Student: The target is a DUF2383 domain-containing protein from a Nitrososphaerota archaeon: MASELGKIEEIKKYIEATIAEIDSHTENMEKLFKMDKWSRDRELYEIIINSYERHRNTLKRIQKMVEGGKVESGLYTISTKSEIDMVKERIEKLENDLMKKHMEDSG

The starting design is a 73-residue minibinder: SEEKEAMREKLFRPALKFARESIIIFERLLRLLAEVSDDDDDDDDTISVDDIREAFSDVIDELFDDLEKYLRS

The two are predicted to dock like this:
């Protein structure tokens, strides 16, 4: 029936909504960057804004693939779950490293 | 030192929150694609879960590499 087409349209809408959220993040960060004319933090602003742009571009590539082709049934496999878990561990490690830096800077 | 810590927290914390959001986006996209269960054959124009996984892994790795280098400065 039309339920598969409805699910593909839902995926397209999710990608569009996510790109809009990232564009809002970029606009807010660019405002903060311009108001903060001063400082070493310029490098961190550039890292964050560049990452927003890379994520947006990746989502646009996926959007074109969804629009232009048949979506094969993707498997949320053990391999996929393992890769996601590895990224989560890397985030936790980075958060811990940041917290250690804060303690060192205050002591 | 207090102003440095406040600035790093104001910027670094949103970056880490976005990295967590990126994982959520990635998982949700994969789950939604998995619910489209039509496999009519091997077709070269079909979107692969592996392609999506590689694309997100690359962007996330780049963010983490940049943040780790920044922390060392």
């Amino acid at each position: 029936m039309a339920s598969e087409l409805g699910k593909i349209e839902e995926i397209k809408k999710y990608i569009e909504a996510t790109i809009a959220e990232i564009d809002s993040h970029t606009e807010n960060m660019e405002k903060l960057f311009k108001m903060d004319k001063w400082s070493r933090d310029r490098e961190l602003y550039e890292i964050i804004i560049n990452s927003y742009e890379r994520h947006r571009n990746t989502l646009k590539r996926i959007q074109k693939m969804v629009e232009g082709g048949k979506v094969e049934s993707g498997l949320y496999t053990i391999s996929t779950k393992s890769e996601i878990d590895m990224v989560k561990e890397r985030i936790e490690k980075l958060e811990n490293d940041l917290m250690k830096k804060h303690m060192e800077d205050s002591g | 030192s207090e102003e440095k810590e406040a600035m790093r927290e104001k910027l670094f914390r949103p970056a880490l929150k976005f990295a967590r959001e990126s994982i959520i986006i990635f998982e949700r996209l994969l789950r939604l694609l998995a619910e489209v269960s039509d496999d009519d054959d091997d077709d070269d124009d079909t979107i692969s879960v592996d392609d999506i996984r590689e694309a997100f892994s690359d962007v996330i790795d780049e963010l983490f590499d940049d943040l780790e280098k920044y922390l060392r400065s």

Where do they meet?

Tutor: The binder's two helices and connecting loop lie against a mostly helical site, where hydrophobic target residues such as Ile11, Leu44, Ile91 and Leu94 mix with charged ones. All structures and binding outcomes here are computed, not measured. Each trial mutates the template, meaning the best binder so far.

Student: Binder Met7 rests against target Asp41. Is M7R harmful or helpful?

Tutor: Neither, the prediction suggests, so the template stays. Arg7 forms salt bridges with target Asp36 and Asp41, but their benefit may be offset by the cost of shedding water.

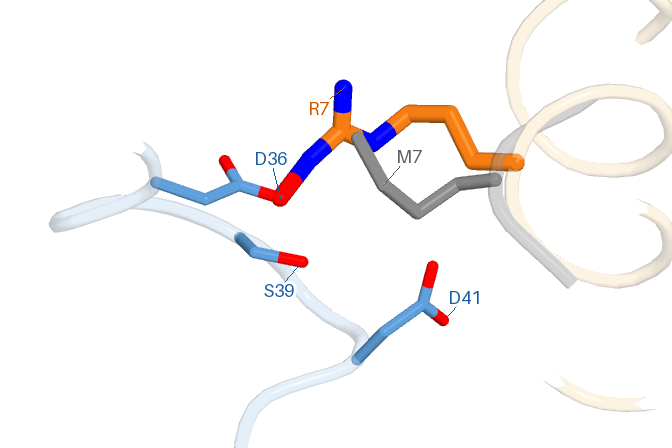
M7R near target Asp36 and Asp41, with the old side chain gray, the new one orange and target residues blue. Throughout, dashed lines are the polar contacts of just the one model drawn; the text counts only contacts that most of the models share.

Student: Binder Ile25 touches target Thr18, and binder Leu33 touches target Ile11 and Val71. Is the binder improved by I25E with L33F?

Tutor: It appears not; predicted binding worsens greatly. Glu25 meets target Tyr14 but sits near the like-charged target Glu21, while Phe33 adds target Ile62 and Val66. Repulsion or crowding could be responsible.

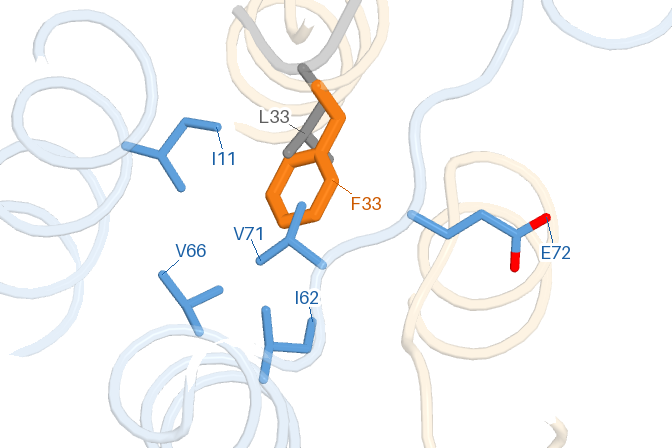
L33F among target Ile11, Ile62, Val66 and Val71.

Student: Binder Leu16 lies against target Leu94 and Glu95, and binder Arg28 against target Tyr14. With L16Y and R28F, should we expect improvement?

Tutor: No, expect a steep decline. The binder has no reliable modelled placement, so contacts cannot explain why.

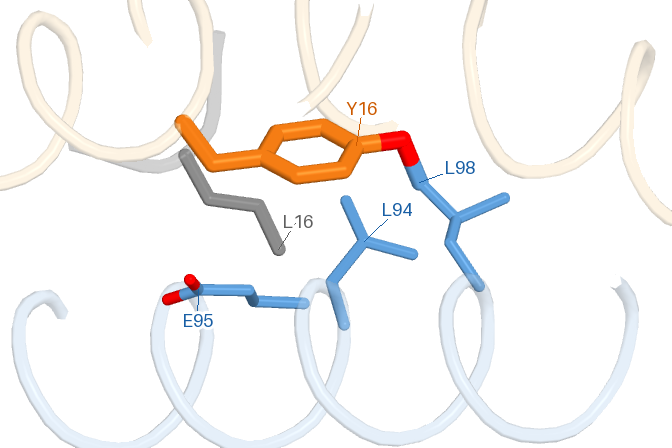
L16Y beside target Leu94, Glu95 and Leu98.

Student: Binder Leu71 touches target Asp97 and Leu98, with a backbone hydrogen bond to target Lys101. Would swapping the template for L71Q improve it?

Tutor: No, a predicted setback. Gln71 keeps the other contacts but loses target Leu98, which probably prefers a hydrophobic neighbour to an amide.

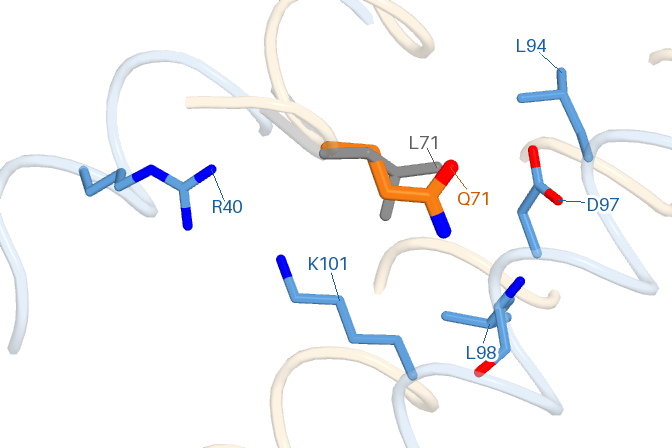
L71Q near target Asp97, Leu98 and Lys101.

Student: Binder Leu29 nestles among target Tyr14, Ile15 and Ile62. Which direction does binding move with L29M?

Tutor: Downward, as modelled. Met29 trades those partners for target Ile11. Branched leucine may fill this space better than slender, flexible methionine.

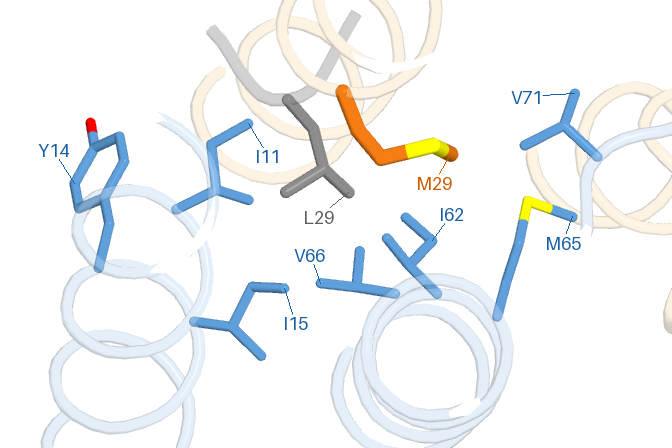
L29M among target Ile11, Tyr14, Ile15 and Ile62.

Student: Binder Leu16 still meets target Leu94 and Glu95, and binder Glu35 meets target Lys7. Do you think L16K with E35K pushes affinity up or down?

Tutor: Far down, by prediction, with no dependable bound arrangement. Either lysine could be unwelcome, one beside a hydrophobic patch and the other beside a positive charge.

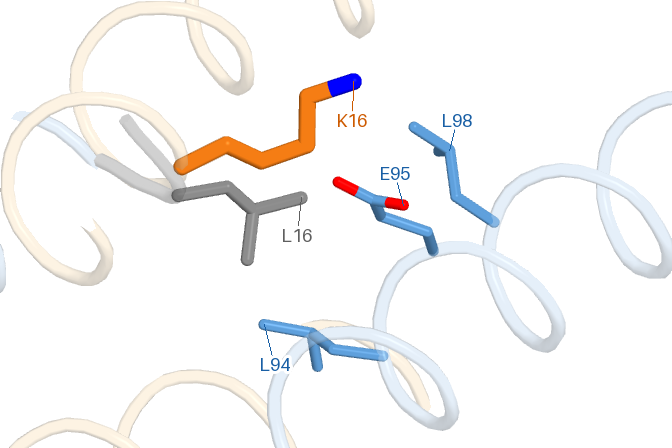
L16K beside target Leu94, Glu95 and Leu98.

Student: Binder Phe12 contacts target Leu44 and Leu98. Binder Arg53 hydrogen-bonds to target Thr80 and pairs with target Glu83. Are F12H and R53S together harmful or helpful?

Tutor: Very harmful, the prediction says. His12 finds no steady partner, and Ser53 only grazes its old ones. Hydrophobic packing and a salt bridge vanish together, so either loss may matter.

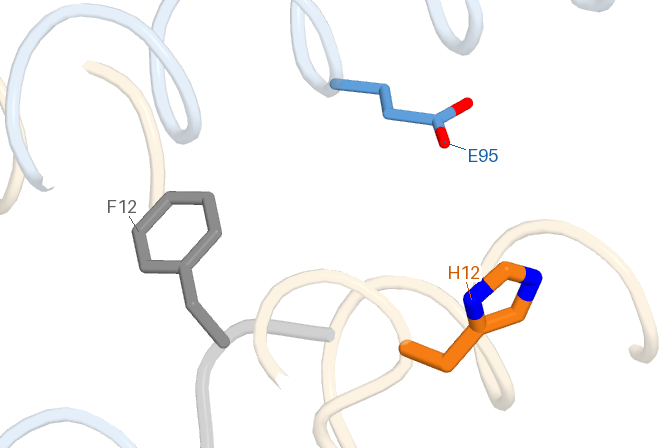
F12H near target Glu95, with the old binder laid onto the new pose.

Student: Binder Ala19 sits against target Ile91. Is the binder improved by A19Q?

Tutor: It appears not; predicted binding falls sharply. Gln19 hardly reaches target Ile91, and binder Arg8 loses its salt bridge to target Asp105. A larger, polar side chain probably disturbs the close fit that alanine allows.

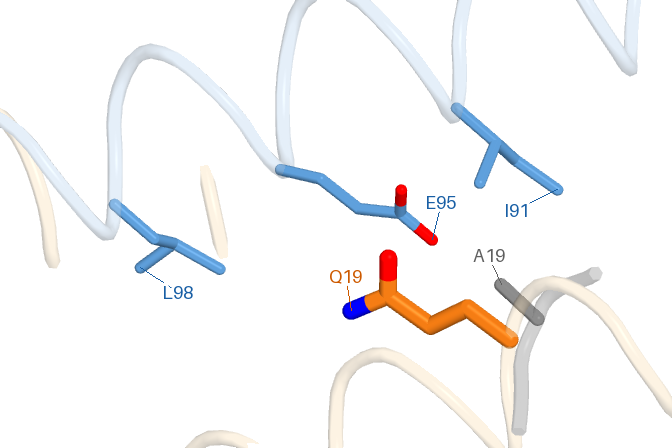
A19Q near target Ile91, Glu95 and Leu98.

Student: Binder Ala55 just brushes target Thr58. If we combined A55K with L16F, at the leucine facing target Leu94 and Glu95, should we expect improvement?

Tutor: No, expect a large decline. Phe16 adds target Ile91 and Leu98, but the binder shifts, and Lys55 lands near the positive target Arg61. Bulk or repulsion may outweigh the extra packing.

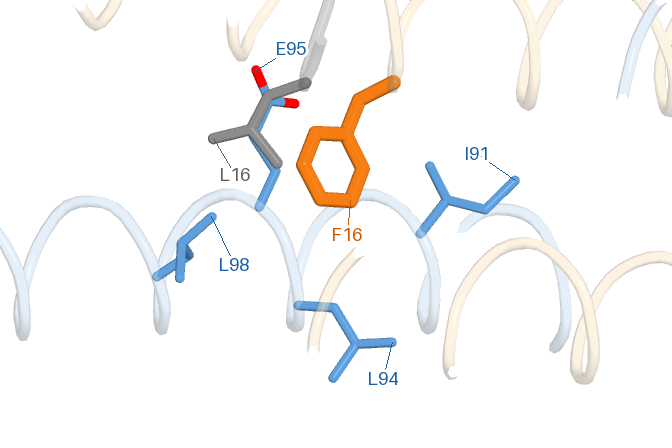
L16F among target Ile91, Leu94, Glu95 and Leu98.

Student: Binder Arg8 pairs with target Asp105. Binder Glu68 pairs with target Arg90 and touches target Leu94. Would the variant with R8H and E68K beat the template?

Tutor: No, a major predicted setback. His8 meets target Met99, and Lys68 retains only target Leu94. Both salt bridges disappear, and the charge reversal near target Arg90 may add to the cost.

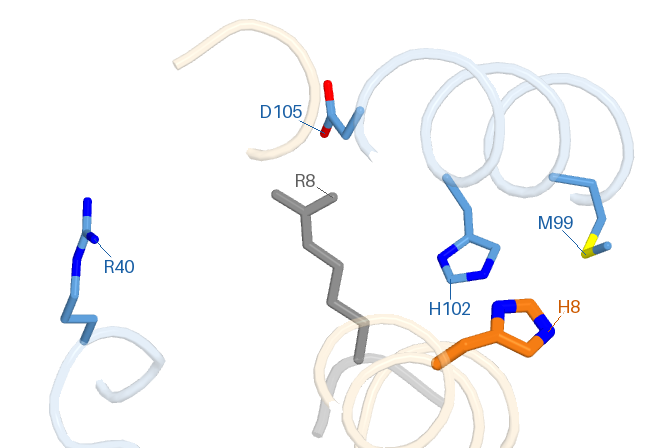
R8H near target Arg40, Met99, His102 and Asp105.

Student: Which way does binding move with L29M plus E68Y, replacing the leucine at target Tyr14, Ile15 and Ile62 and the glutamate at target Arg90 and Leu94?

Tutor: Steeply downward in the prediction, with no trustworthy placement. L29M alone costs less, which suggests that E68Y adds harm.

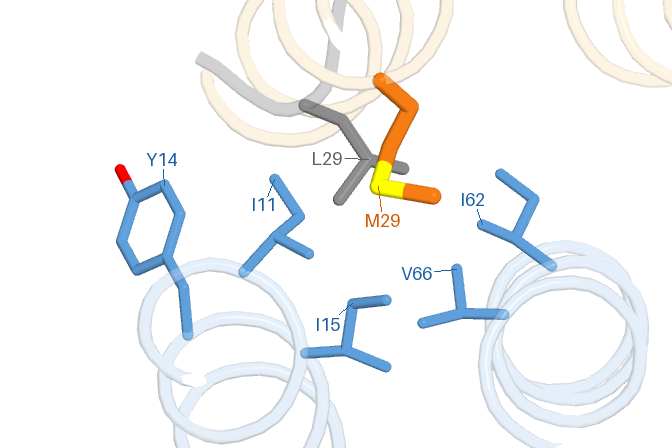
L29M near target Tyr14, Ile15 and Ile62.

Student: And E68M alone, at that same partner of target Arg90 and Leu94: affinity up or down?

Tutor: Far down, as computed. Met68 cannot form the salt bridge and scarcely touches target Leu94. A side chain of similar length seems no substitute for the negative charge.

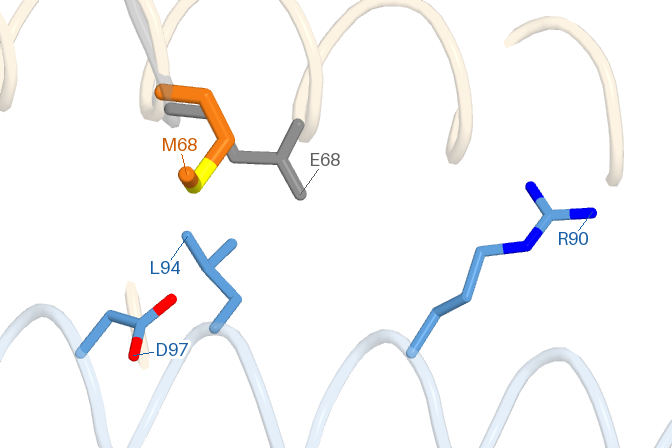
E68M beside target Arg90, Leu94 and Asp97.

Student: Is E68P, again replacing the contacts with target Arg90 and Leu94, harmful or helpful?

Tutor: Severely harmful, by prediction, and no convincing complex emerges. Proline may distort the binder's second helix, but every replacement tried here removes the acid, making the lost salt bridge a plausible common cause.

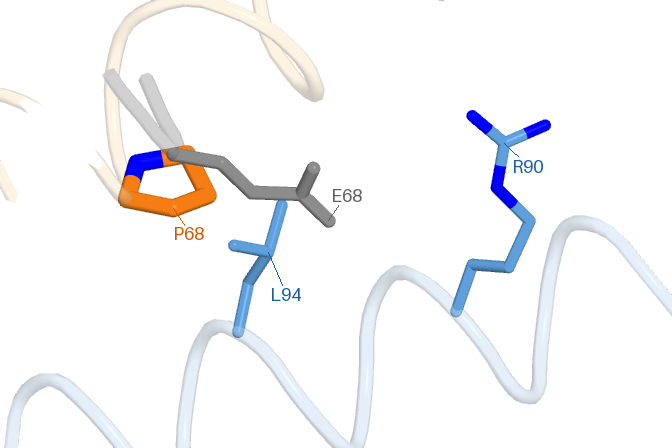
E68P near target Arg90 and Leu94.

Student: Binder Ile23 contacts target Val87, Lys88 and Ile91, while binder Val59 contacts target Arg54 and His55. Is the binder improved by I23Q with V59L?

Tutor: It appears so; predicted binding improves, and this becomes the template. Gln23 lies against target Ile84 and Val87, while the longer Leu59 keeps its partners and adds target Thr58. Binder Arg20 loses its salt bridge to target Glu95. Better packing may explain the gain, but neither mutation can be credited separately.

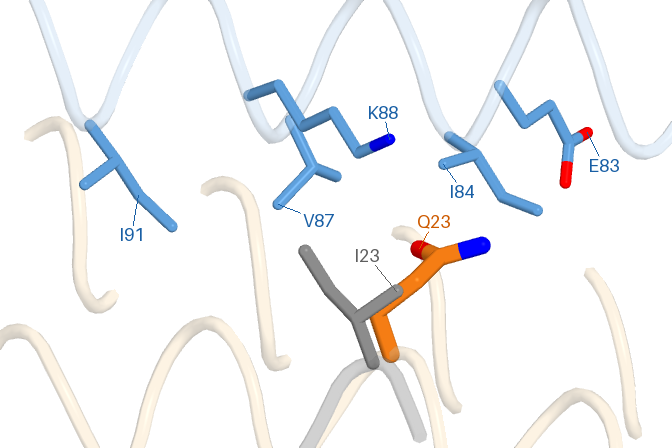
I23Q near target Glu83, Ile84, Val87, Lys88 and Ile91.

Student: Binder Arg20 now just rests against target Ile91. If we introduced R20L, should we expect improvement?

Tutor: Yes, improvement is expected, and R20L joins the template. Leu20 settles against target Ile84 and Lys88, and binder Leu16 gains target Ile91. Leucine probably suits these hydrophobic surfaces, including lysine's carbon chain, better than an arginine without its acidic partner.

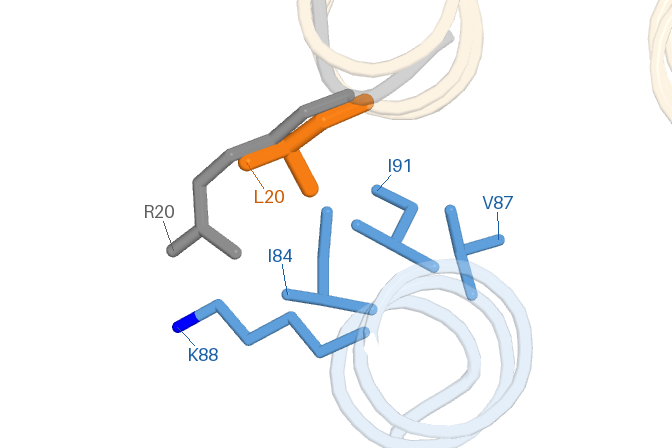
R20L among target Ile84, Val87, Lys88 and Ile91.

Student: Binder Glu5 touches target His102 near the like-charged target Asp105. Binder Arg8 pairs with that aspartate but lies near target Arg40. Would swapping in E5D with R8F improve the template?

Tutor: No, it is predicted to be a lateral change, so the template stays. Asp5 has no lasting contact, and Phe8 meets target Leu98. New packing and relief from repulsion may balance the lost salt bridge.

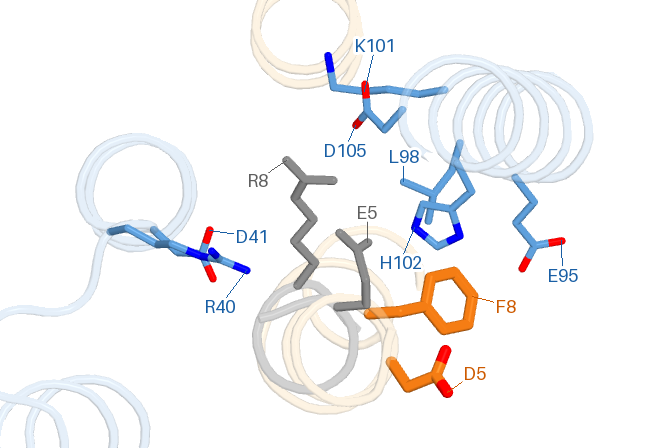
R8F and E5D near target Arg40, Leu98, His102 and Asp105.

Student: Binder Leu32 lies along target Glu10, Ile11 and Tyr14. Which direction does binding move with L32M?

Tutor: Nowhere; predicted binding stays about flat, and leucine remains. Met32 keeps the same partners, so this spot seems to accept either hydrophobic shape.

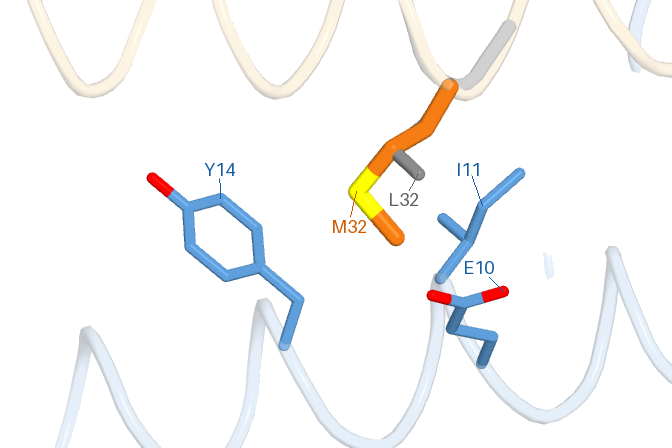
L32M beside target Glu10, Ile11 and Tyr14.

Student: Which design comes out best overall?

Tutor: The one carrying R20L, I23Q and V59L, predicted to bind far better than the start, with a confidently modelled interface: SEEKEAMREKLFRPALKFALESQIIFERLLRLLAEVSDDDDDDDDTISVDDIREAFSDLIDELFDDLEKYLRS

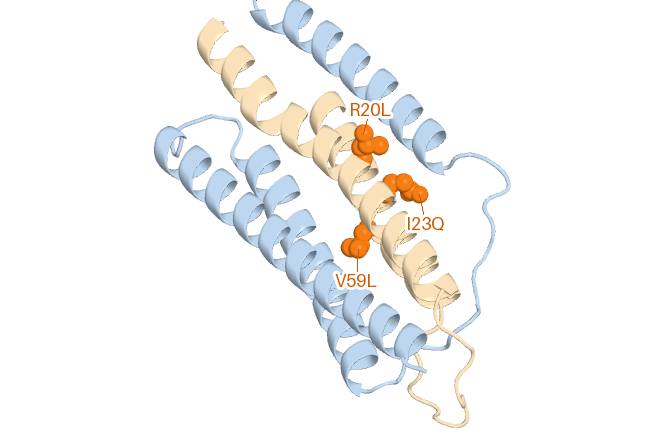
The final complex, with the target pale blue, the binder pale orange and side chains that differ from the start as orange spheres.

Student: So what does this target want from a binder?

Tutor: The predictions favor closely fitted hydrophobic side chains: binder Leu29 at target Tyr14 and Ile15, Leu71 at target Leu98, Leu20 at target Ile84 and Lys88, and a small Ala19. They also favor an acid at binder position 68, facing target Arg90.

Binder Gln23 and Leu59 are favored as a pair. In the final model, the glutamine hydrogen-bonds to target Glu83, while the leucine covers target Arg54, His55 and Thr58. Binder Phe12, Leu16, Ile25, Leu33 and Arg53 look worth keeping, though each is changed only alongside another residue. Binder positions 5, 7, 8 and 32 seem more forgiving.

The predictions argue against glutamine at binder positions 19 and 71, methionine at 29, and losing the charge at 68. More tentatively, they discourage new charges beside like charges on the target, and extra bulk where the fit is already close.